Designing an antibody Fv against a translation elongation factor-like protein

The target was a translation elongation factor-like protein from a Marinimicrobia bacterium, and the sequence used may be just one domain of it.

Target sequence: MKEEEIGYVSNFMGNISVVIIEMTSGTLETGDTVHFKGRTTDFSETVSSMQIDHESVDKVKKNDSLGLKVKNKVRKRDKVYKVVD

The site was a patch of beta strands and neighbouring loops, with hydrophobic side chains lying among polar and charged ones. The binder was an antibody Fv, numbered here sequentially along each chain.

Starting design: VH: EVQLVESGPALVKPTQTLTLTCSFSGFSLSSDGVVVSWIRQPPGKALEWLALIAVNPILDYITYSSSLKTRLTISKDTSKSQVVLTMTNMDPVDTATYYCARVVINTEEKLGYIDLWGRGTLVTVSS VL: QPVLTQPPSASGTPGQRVTISCSGSSSIIGKGSVSWYQQVPGTAPKLLIYGGSKRASGVPDRFSGSKSATSASLAISGLQSEDEADYYCAALGIETILYLVFGGGTKLTVL

Backbone model:
Amino acid sequence: MKEEEIGYVSNFMGNISVVIIEMTSGTLETGDTVHFKGRTTDFSETVSSMQIDHESVDKVKKNDSLGLKVKNKVRKRDKVYKVVD
Amino acid sequence: EVQLVESGPALVKPTQTLTLTCSFSGFSLSSDGVVVSWIRQPPGKALEWLALIAVNPILDYITYSSSLKTRLTISKDTSKSQVVLTMTNMDPVDTATYYCARVVINTEEKLGYIDLWGRGTLVTVSS
Amino acid sequence: QPVLTQPPSASGTPGQRVTISCSGSSSIIGKGSVSWYQQVPGTAPKLLIYGGSKRASGVPDRFSGSKSATSASLAISGLQSEDEADYYCAALGIETILYLVFGGGTKLTVL
């Protein structure tokens, strides 16, 4: 399984389970698989919906800040990888 | 005492843009996890959800009713403890009482509900 | 678009038990969060039931709620004349995006 580092977690809205990701490299699309990794974090999720600047989007790129709904908790500064085959 | 108060024009003309403000007292938007929603009710008809904002210092989370999405914008002003809804291209069918509401959400416990409603403000759209 | 379906009306006599149904998909009702609101004509709605079955503070025990995968129910036992109001079910979708949907409402008449 190959992965690209694409960004990091800047915040997590715990009540609604939304992570805020800062993109530092590459792109991410709806349907991609992301892998969150940190000291206490290690899980993957399929990207189901994303928001930039309060708008739903299908694709994001370097320097975007996005909101993504997730099933598991993350922590600030956790790294985000895109799974590439 | 926690209150939500809607304010805005009672009368707008067709095609005009409606701006509604939800003001909070006894509660701050700077608190983490605050969720506010707008709901409307045409006279004699059912409640209809419009929009929701979950407030965050870095990036708010916002959703809209899919049928009205192109006409709606929701935003916050934390310095004034306000949430603002803008609705473009008003039409007589948009005549309704508009409510703002506080939403309690805890996805771990699978809970989501409105715990506090504003008293509502009637907006009439007529030429 | 998600839909919650309620009967448009219900009725009972004082002291009876009345139930109001709310049906929808399993993604809305089963996996979402169901709540019930009472609206006395001319007033804002108020919360009765949340989480499918939990009573809001100050709501009498004669109000109760239940839900299954595709249906939710509000029951009012010991019906009283002041229970005459409109009743709305609602569901908050929490899985992929946050959204709120209301049923069409049920007008309860106390005979």

Every structure and binding effect described here was a computational prediction, with nothing measured.

At the start, heavy-chain CDR-H2 lay across target M13, V18 and I20, while CDR-H1 and CDR-H3 met the loop around target N15. Light-chain CDR-L3 reached target S49 and K69. A script chose the mutations, and each variant was compared with the baseline, the best design up to that point.

1. The first variant combined heavy-chain Y to W at position 61 with light-chain T to D at position 96, and was predicted to bind much more tightly. The tyrosine had touched target M13, I16, V18 and Q51. Tryptophan gave up M13, kept the rest and extended to target S49, M50 and G67, while light-chain D96 lost the backbone hydrogen bond that threonine had made to S49. The broader ring probably covered the strands better, though the mutations were not separated here. Both entered the baseline.

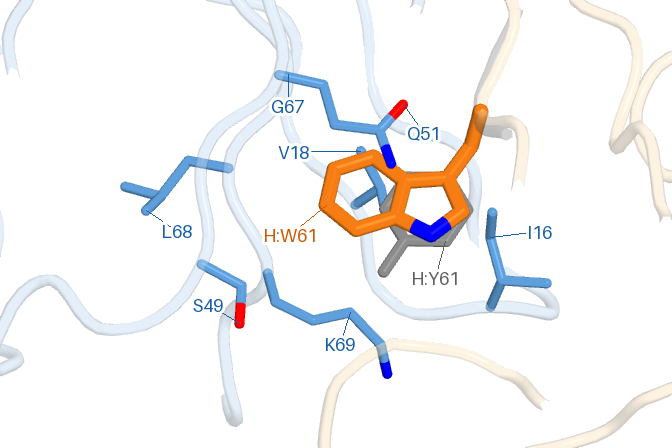
Heavy-chain Y to W at position 61 near target I16, V18, S49, Q51 and G67, with the old side chain gray, the new one orange and target residues blue. These views use one predicted model apiece and draw its polar contacts as dashes; the text follows the consensus of the predictions, so the two can differ.

2. Heavy-chain N to E at position 106, together with light-chain E to D at position 95, was predicted to bind much more weakly. Before and after, these residues only grazed target N15 and K69, respectively. Next door, however, heavy-chain T107 lost its packing against target I16 and its hydrogen bond to S17. A disturbed CDR-H3 may have been the cost, and the baseline stayed unchanged.

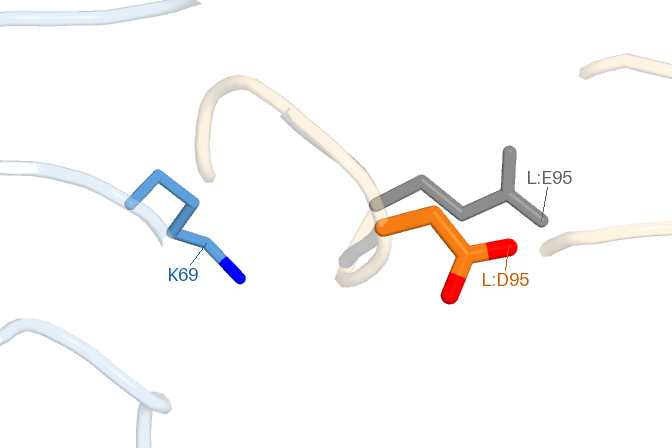
Light-chain E to D at position 95, beside target K69.

3. With heavy-chain L to G at position 59 and light-chain D to G at position 96, the Fv was predicted to bind far more weakly. The leucine had rested on target I20, S65 and L66, whereas the aspartate had hardly engaged the target. The variant could not be placed reliably, so its contacts were unknown. Glycine removes a side chain and loosens the backbone, and either could have mattered. Neither mutation was kept.

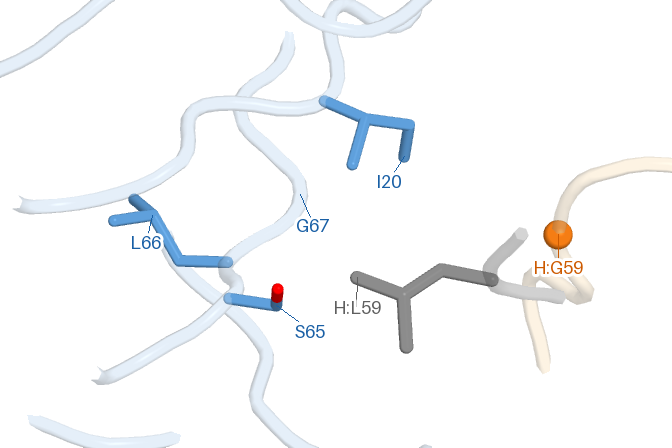
Heavy-chain L to G at position 59, with target I20, S65, L66 and G67.

4. Light-chain K to S at position 31 left predicted binding about the same. Neither residue made lasting contact with the target from this CDR-L1 position, which suggested that its length and charge mattered little. The baseline retained lysine.

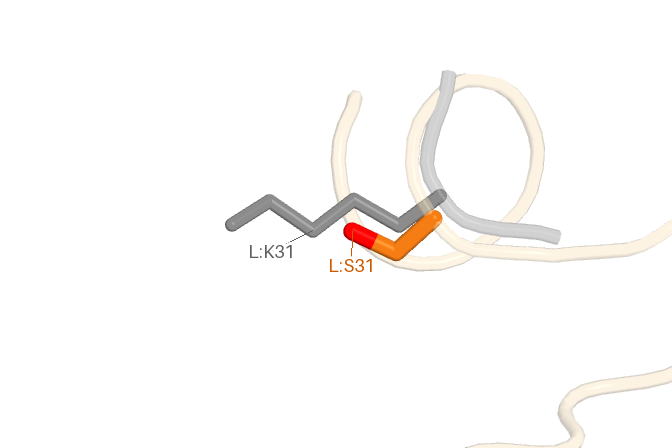
Light-chain K to S at position 31, with no target residue close enough to draw.

5. A variant carrying heavy-chain T to Y at position 107 was predicted to bind more tightly. Threonine in CDR-H3 had hydrogen-bonded to target S17 and the backbone of N15, and packed against I16. Tyrosine kept the backbone-to-backbone bond with N15 and lost the other hydrogen bonds, but lay against target I16, S17 and K71. An aromatic ring can pack along the hydrocarbon part of a lysine, and that added surface plausibly outweighed the lost bonds. This became the baseline.

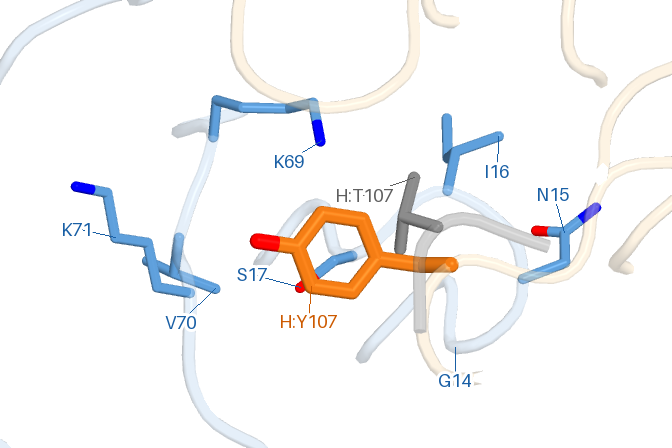
Heavy-chain T to Y at position 107, among target N15, I16, S17, K69 and K71.

6. Next came heavy-chain G to D at position 33, light-chain A to P at position 56 and light-chain G to D at position 93, a combination predicted to bind more tightly. Heavy-chain D33 preserved glycine's backbone hydrogen bond to target N15 and added packing against it. Neither light-chain position held a steady target contact, but light-chain D96 now hydrogen-bonded to target S49 and, through its backbone, to K69. Heavy-chain Y107 traded contact with target I16 for K69. The loops may have settled differently, though no single mutation could be credited. All three were carried forward.

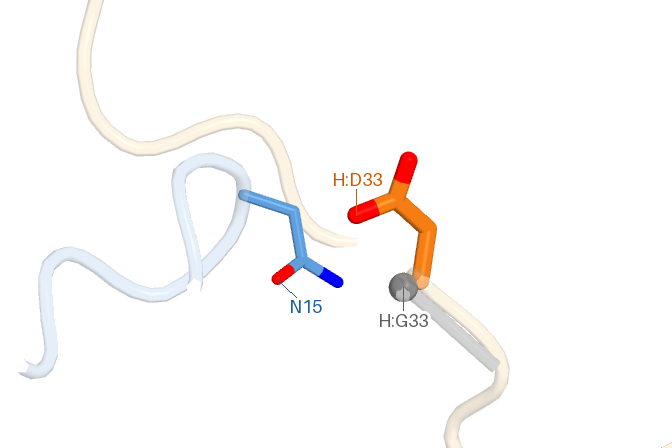
Heavy-chain G to D at position 33, next to target N15.

7. Changing heavy-chain N to T at position 56 gave a variant predicted to bind much more weakly. Threonine still touched target M13, but asparagine's hydrogen bond to target N11 disappeared. Nearby, heavy-chain I58 lost target S10 and heavy-chain L59 lost target L66. The longer amide had probably helped position CDR-H2 in a way the short, branched threonine could not, and asparagine stayed.

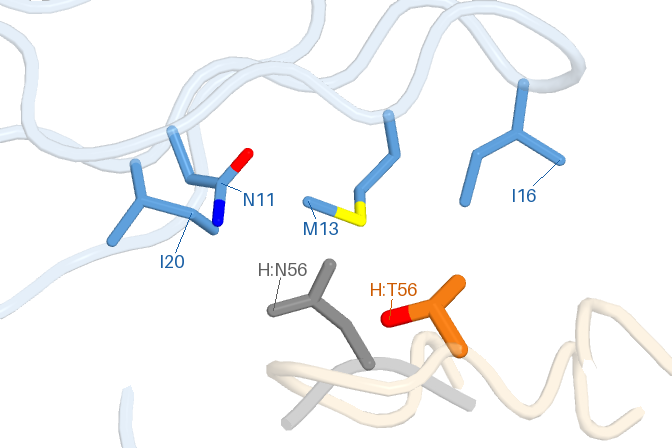
Heavy-chain N to T at position 56, with target N11, M13, I16 and I20.

8. For light-chain I to V at position 94, predicted binding was essentially unchanged. Both residues hydrogen-bonded to target K69 through their own backbone, so trimming a methyl group apparently cost little. The baseline kept isoleucine.

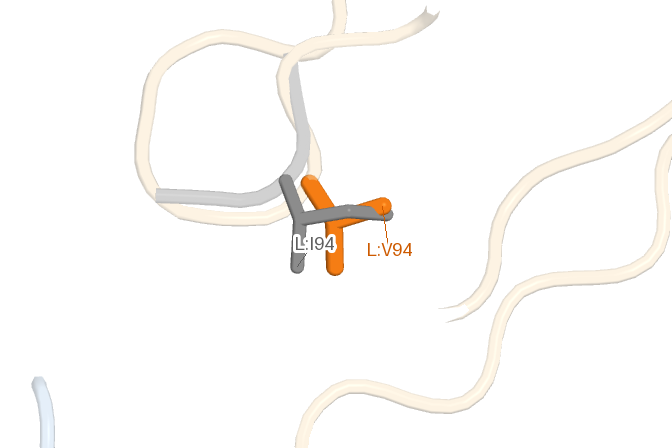
Light-chain I to V at position 94, with no target residue near enough to be shown.

9. Heavy-chain V to F at position 35 and L to Y at position 59 were together predicted to bind far more weakly. Phenylalanine packed against target I16, which valine had only brushed. Tyrosine kept target I20 but left S65 and L66 for M13, Q51 and G67, hydrogen-bonding to the Q51 backbone. Meanwhile, heavy-chain N56 lost its bond to target N11, and heavy-chain I58 lost target S10 and I20. The larger rings seemed to win their contacts by displacing CDR-H2, and the pair was dropped.

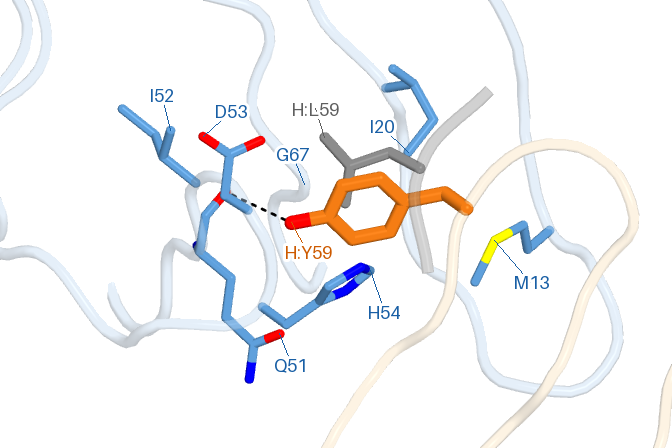
Heavy-chain L to Y at position 59, near target M13, I20, Q51, H54 and G67.

10. Pairing heavy-chain D to I at position 60 with light-chain E to W at position 95 produced an Fv predicted to bind more weakly. Both acidic residues had been at the fringe of the interface. Isoleucine now packed on target H54, and tryptophan met target K71 and made a backbone hydrogen bond to K69. Yet heavy-chain N56, I58 and L59 lost target N11, S10 and L66, respectively. Gains at the rim apparently did not repay that shift, so the baseline stood.

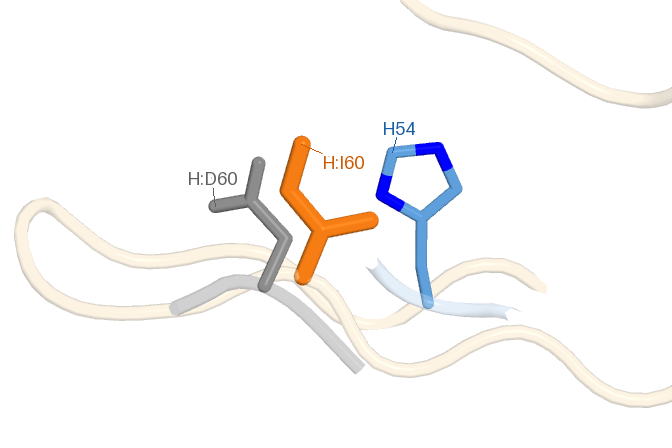
Heavy-chain D to I at position 60, beside target H54.

11. Three heavy-chain mutations, V to Y at position 35, A to H at position 54 and W to G at position 61, were predicted to make the Fv bind much more weakly. All three original residues had been close to target I16, and the tryptophan had also covered target V18, S49, Q51 and G67. No dependable model of the complex emerged. Crowding around I16, loss of the ring or both could have been responsible, and none was adopted.

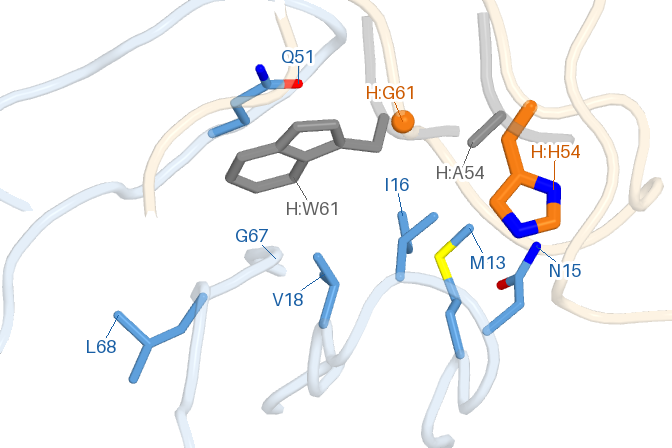
Heavy-chain W to G at position 61 and A to H at position 54 near target M13, I16, V18 and Q51, with the variant laid onto the earlier design's pose.

12. Heavy-chain I to P at position 58 and Y to F at position 107, plus light-chain I to V at position 94, gave a variant predicted to bind far more weakly. Proline kept target N11 but lost S10 and I20, and heavy-chain N56 no longer bonded to N11. Phenylalanine retained tyrosine's contacts except for target K69, while valine kept its backbone bond and had been neutral alone. Proline's constraint on CDR-H2 was a plausible cause, although the missing hydroxyl could not be ruled out. The baseline was retained.

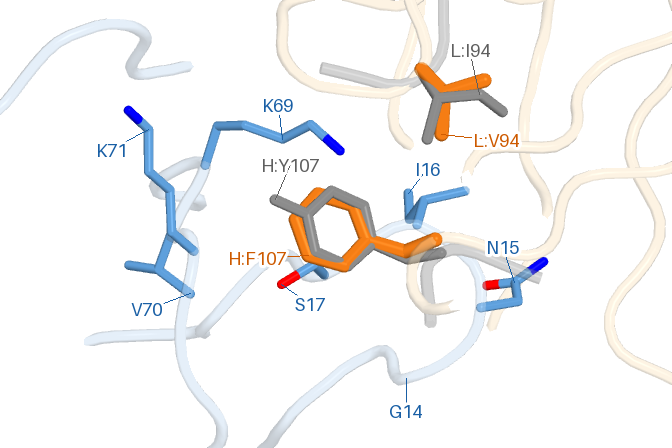
Heavy-chain Y to F at position 107 and light-chain I to V at position 94, with target N15, S17, K69 and K71.

13. On its own, heavy-chain W to F at position 61 was predicted to bind much more weakly. Phenylalanine still covered target I16, V18 and Q51 but fell short of S49 and G67. Heavy-chain Y107 and light-chain D96 also lost their contacts with target K69. Being aromatic was evidently not enough, and the reach of the fused rings seemed to matter. Tryptophan remained.

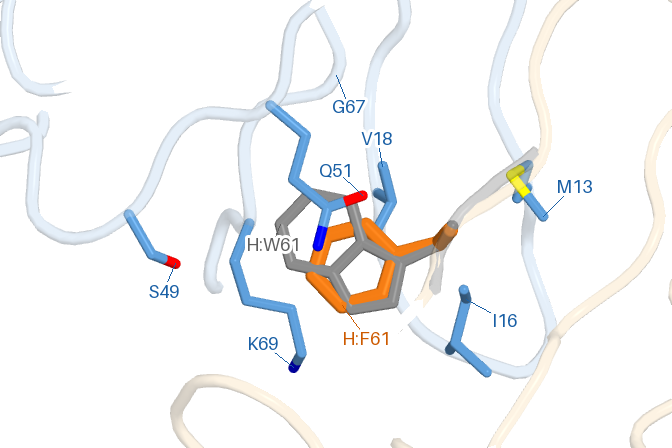
Heavy-chain W to F at position 61, among target I16, V18, S49, Q51 and G67.

14. The variant with heavy-chain L to A at position 59 and light-chain D to R at position 96 was predicted to bind far more weakly. Alanine reached target I20 but no longer S65 or L66. Arginine lost aspartate's hydrogen bonds to target S49 and K69, and brought a positive charge near that lysine. Reduced packing and charge repulsion were both reasonable explanations, and both mutations were discarded.

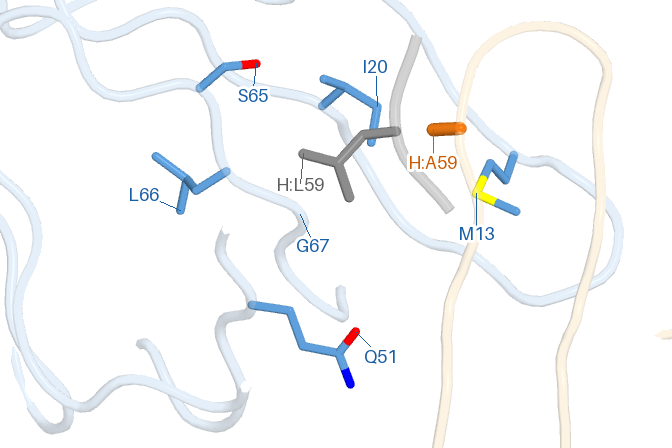
Heavy-chain L to A at position 59, with target I20, S65 and L66.

15. Heavy-chain D to G at position 33, W to Y at position 61 and Y to I at position 107 were jointly predicted to bind much more weakly. Glycine kept the backbone bond to target N15 but lost the packing. Tyrosine missed target S49 and G67, just as phenylalanine had. Isoleucine gained target I16 but gave up K69 and K71. The smaller side chains probably covered too little surface, though their individual effects were unresolved, and the baseline held.

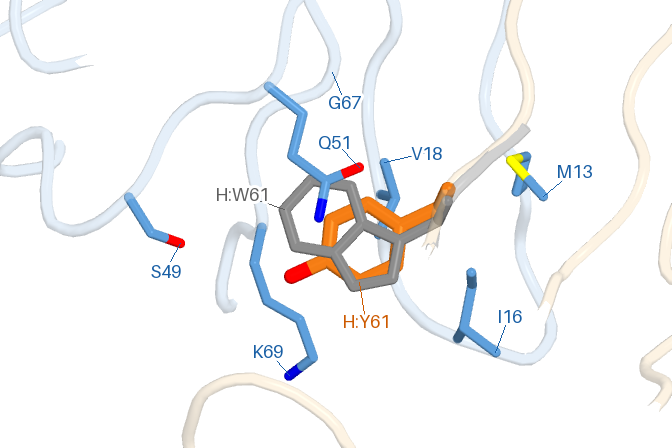
Heavy-chain W to Y at position 61, near target I16, V18, S49, Q51 and G67.

The best design overall was variant 6, which had a confidently modelled interface and was predicted to bind much more tightly than the start. It had acquired heavy-chain D33, W61 and Y107, and light-chain P56, D93 and D96.

Final design: VH: EVQLVESGPALVKPTQTLTLTCSFSGFSLSSDDVVVSWIRQPPGKALEWLALIAVNPILDWITYSSSLKTRLTISKDTSKSQVVLTMTNMDPVDTATYYCARVVINYEEKLGYIDLWGRGTLVTVSS VL: QPVLTQPPSASGTPGQRVTISCSGSSSIIGKGSVSWYQQVPGTAPKLLIYGGSKRPSGVPDRFSGSKSATSASLAISGLQSEDEADYYCAALDIEDILYLVFGGGTKLTVL

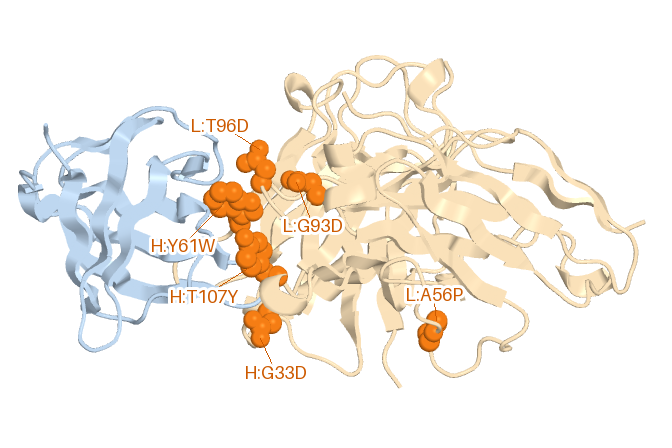
The final complex, with the target pale blue, the binder pale orange and side chains that differ from the start as orange spheres.

For this target, the predictions favored tryptophan at heavy-chain 61, spanning target I16 and V18 through to S49, Q51 and G67, and tyrosine at heavy-chain 107, lying against target S17, K69 and K71. They also favored asparagine at heavy-chain 56 for its hydrogen bond to target N11. These three choices each had support from a single mutation.

With less certainty, they favored aliphatic side chains at heavy-chain 58 and 59 over target I20, small residues at heavy-chain 35 and 54 beside target I16, and aspartate at heavy-chain 33 and light-chain 96. Backbone bonds to target N15, Q51 and K69 completed the interface, along with a salt bridge from heavy-chain E108 to target K73 whose value went untested. Light-chain 31 and 94 tolerated the substitutions tried. The changes to avoid, as modelled, were a smaller ring at heavy-chain 61, glycine or proline at CDR-H2 contact positions, and added bulk that pulled that loop away from target S10, N11 and L66.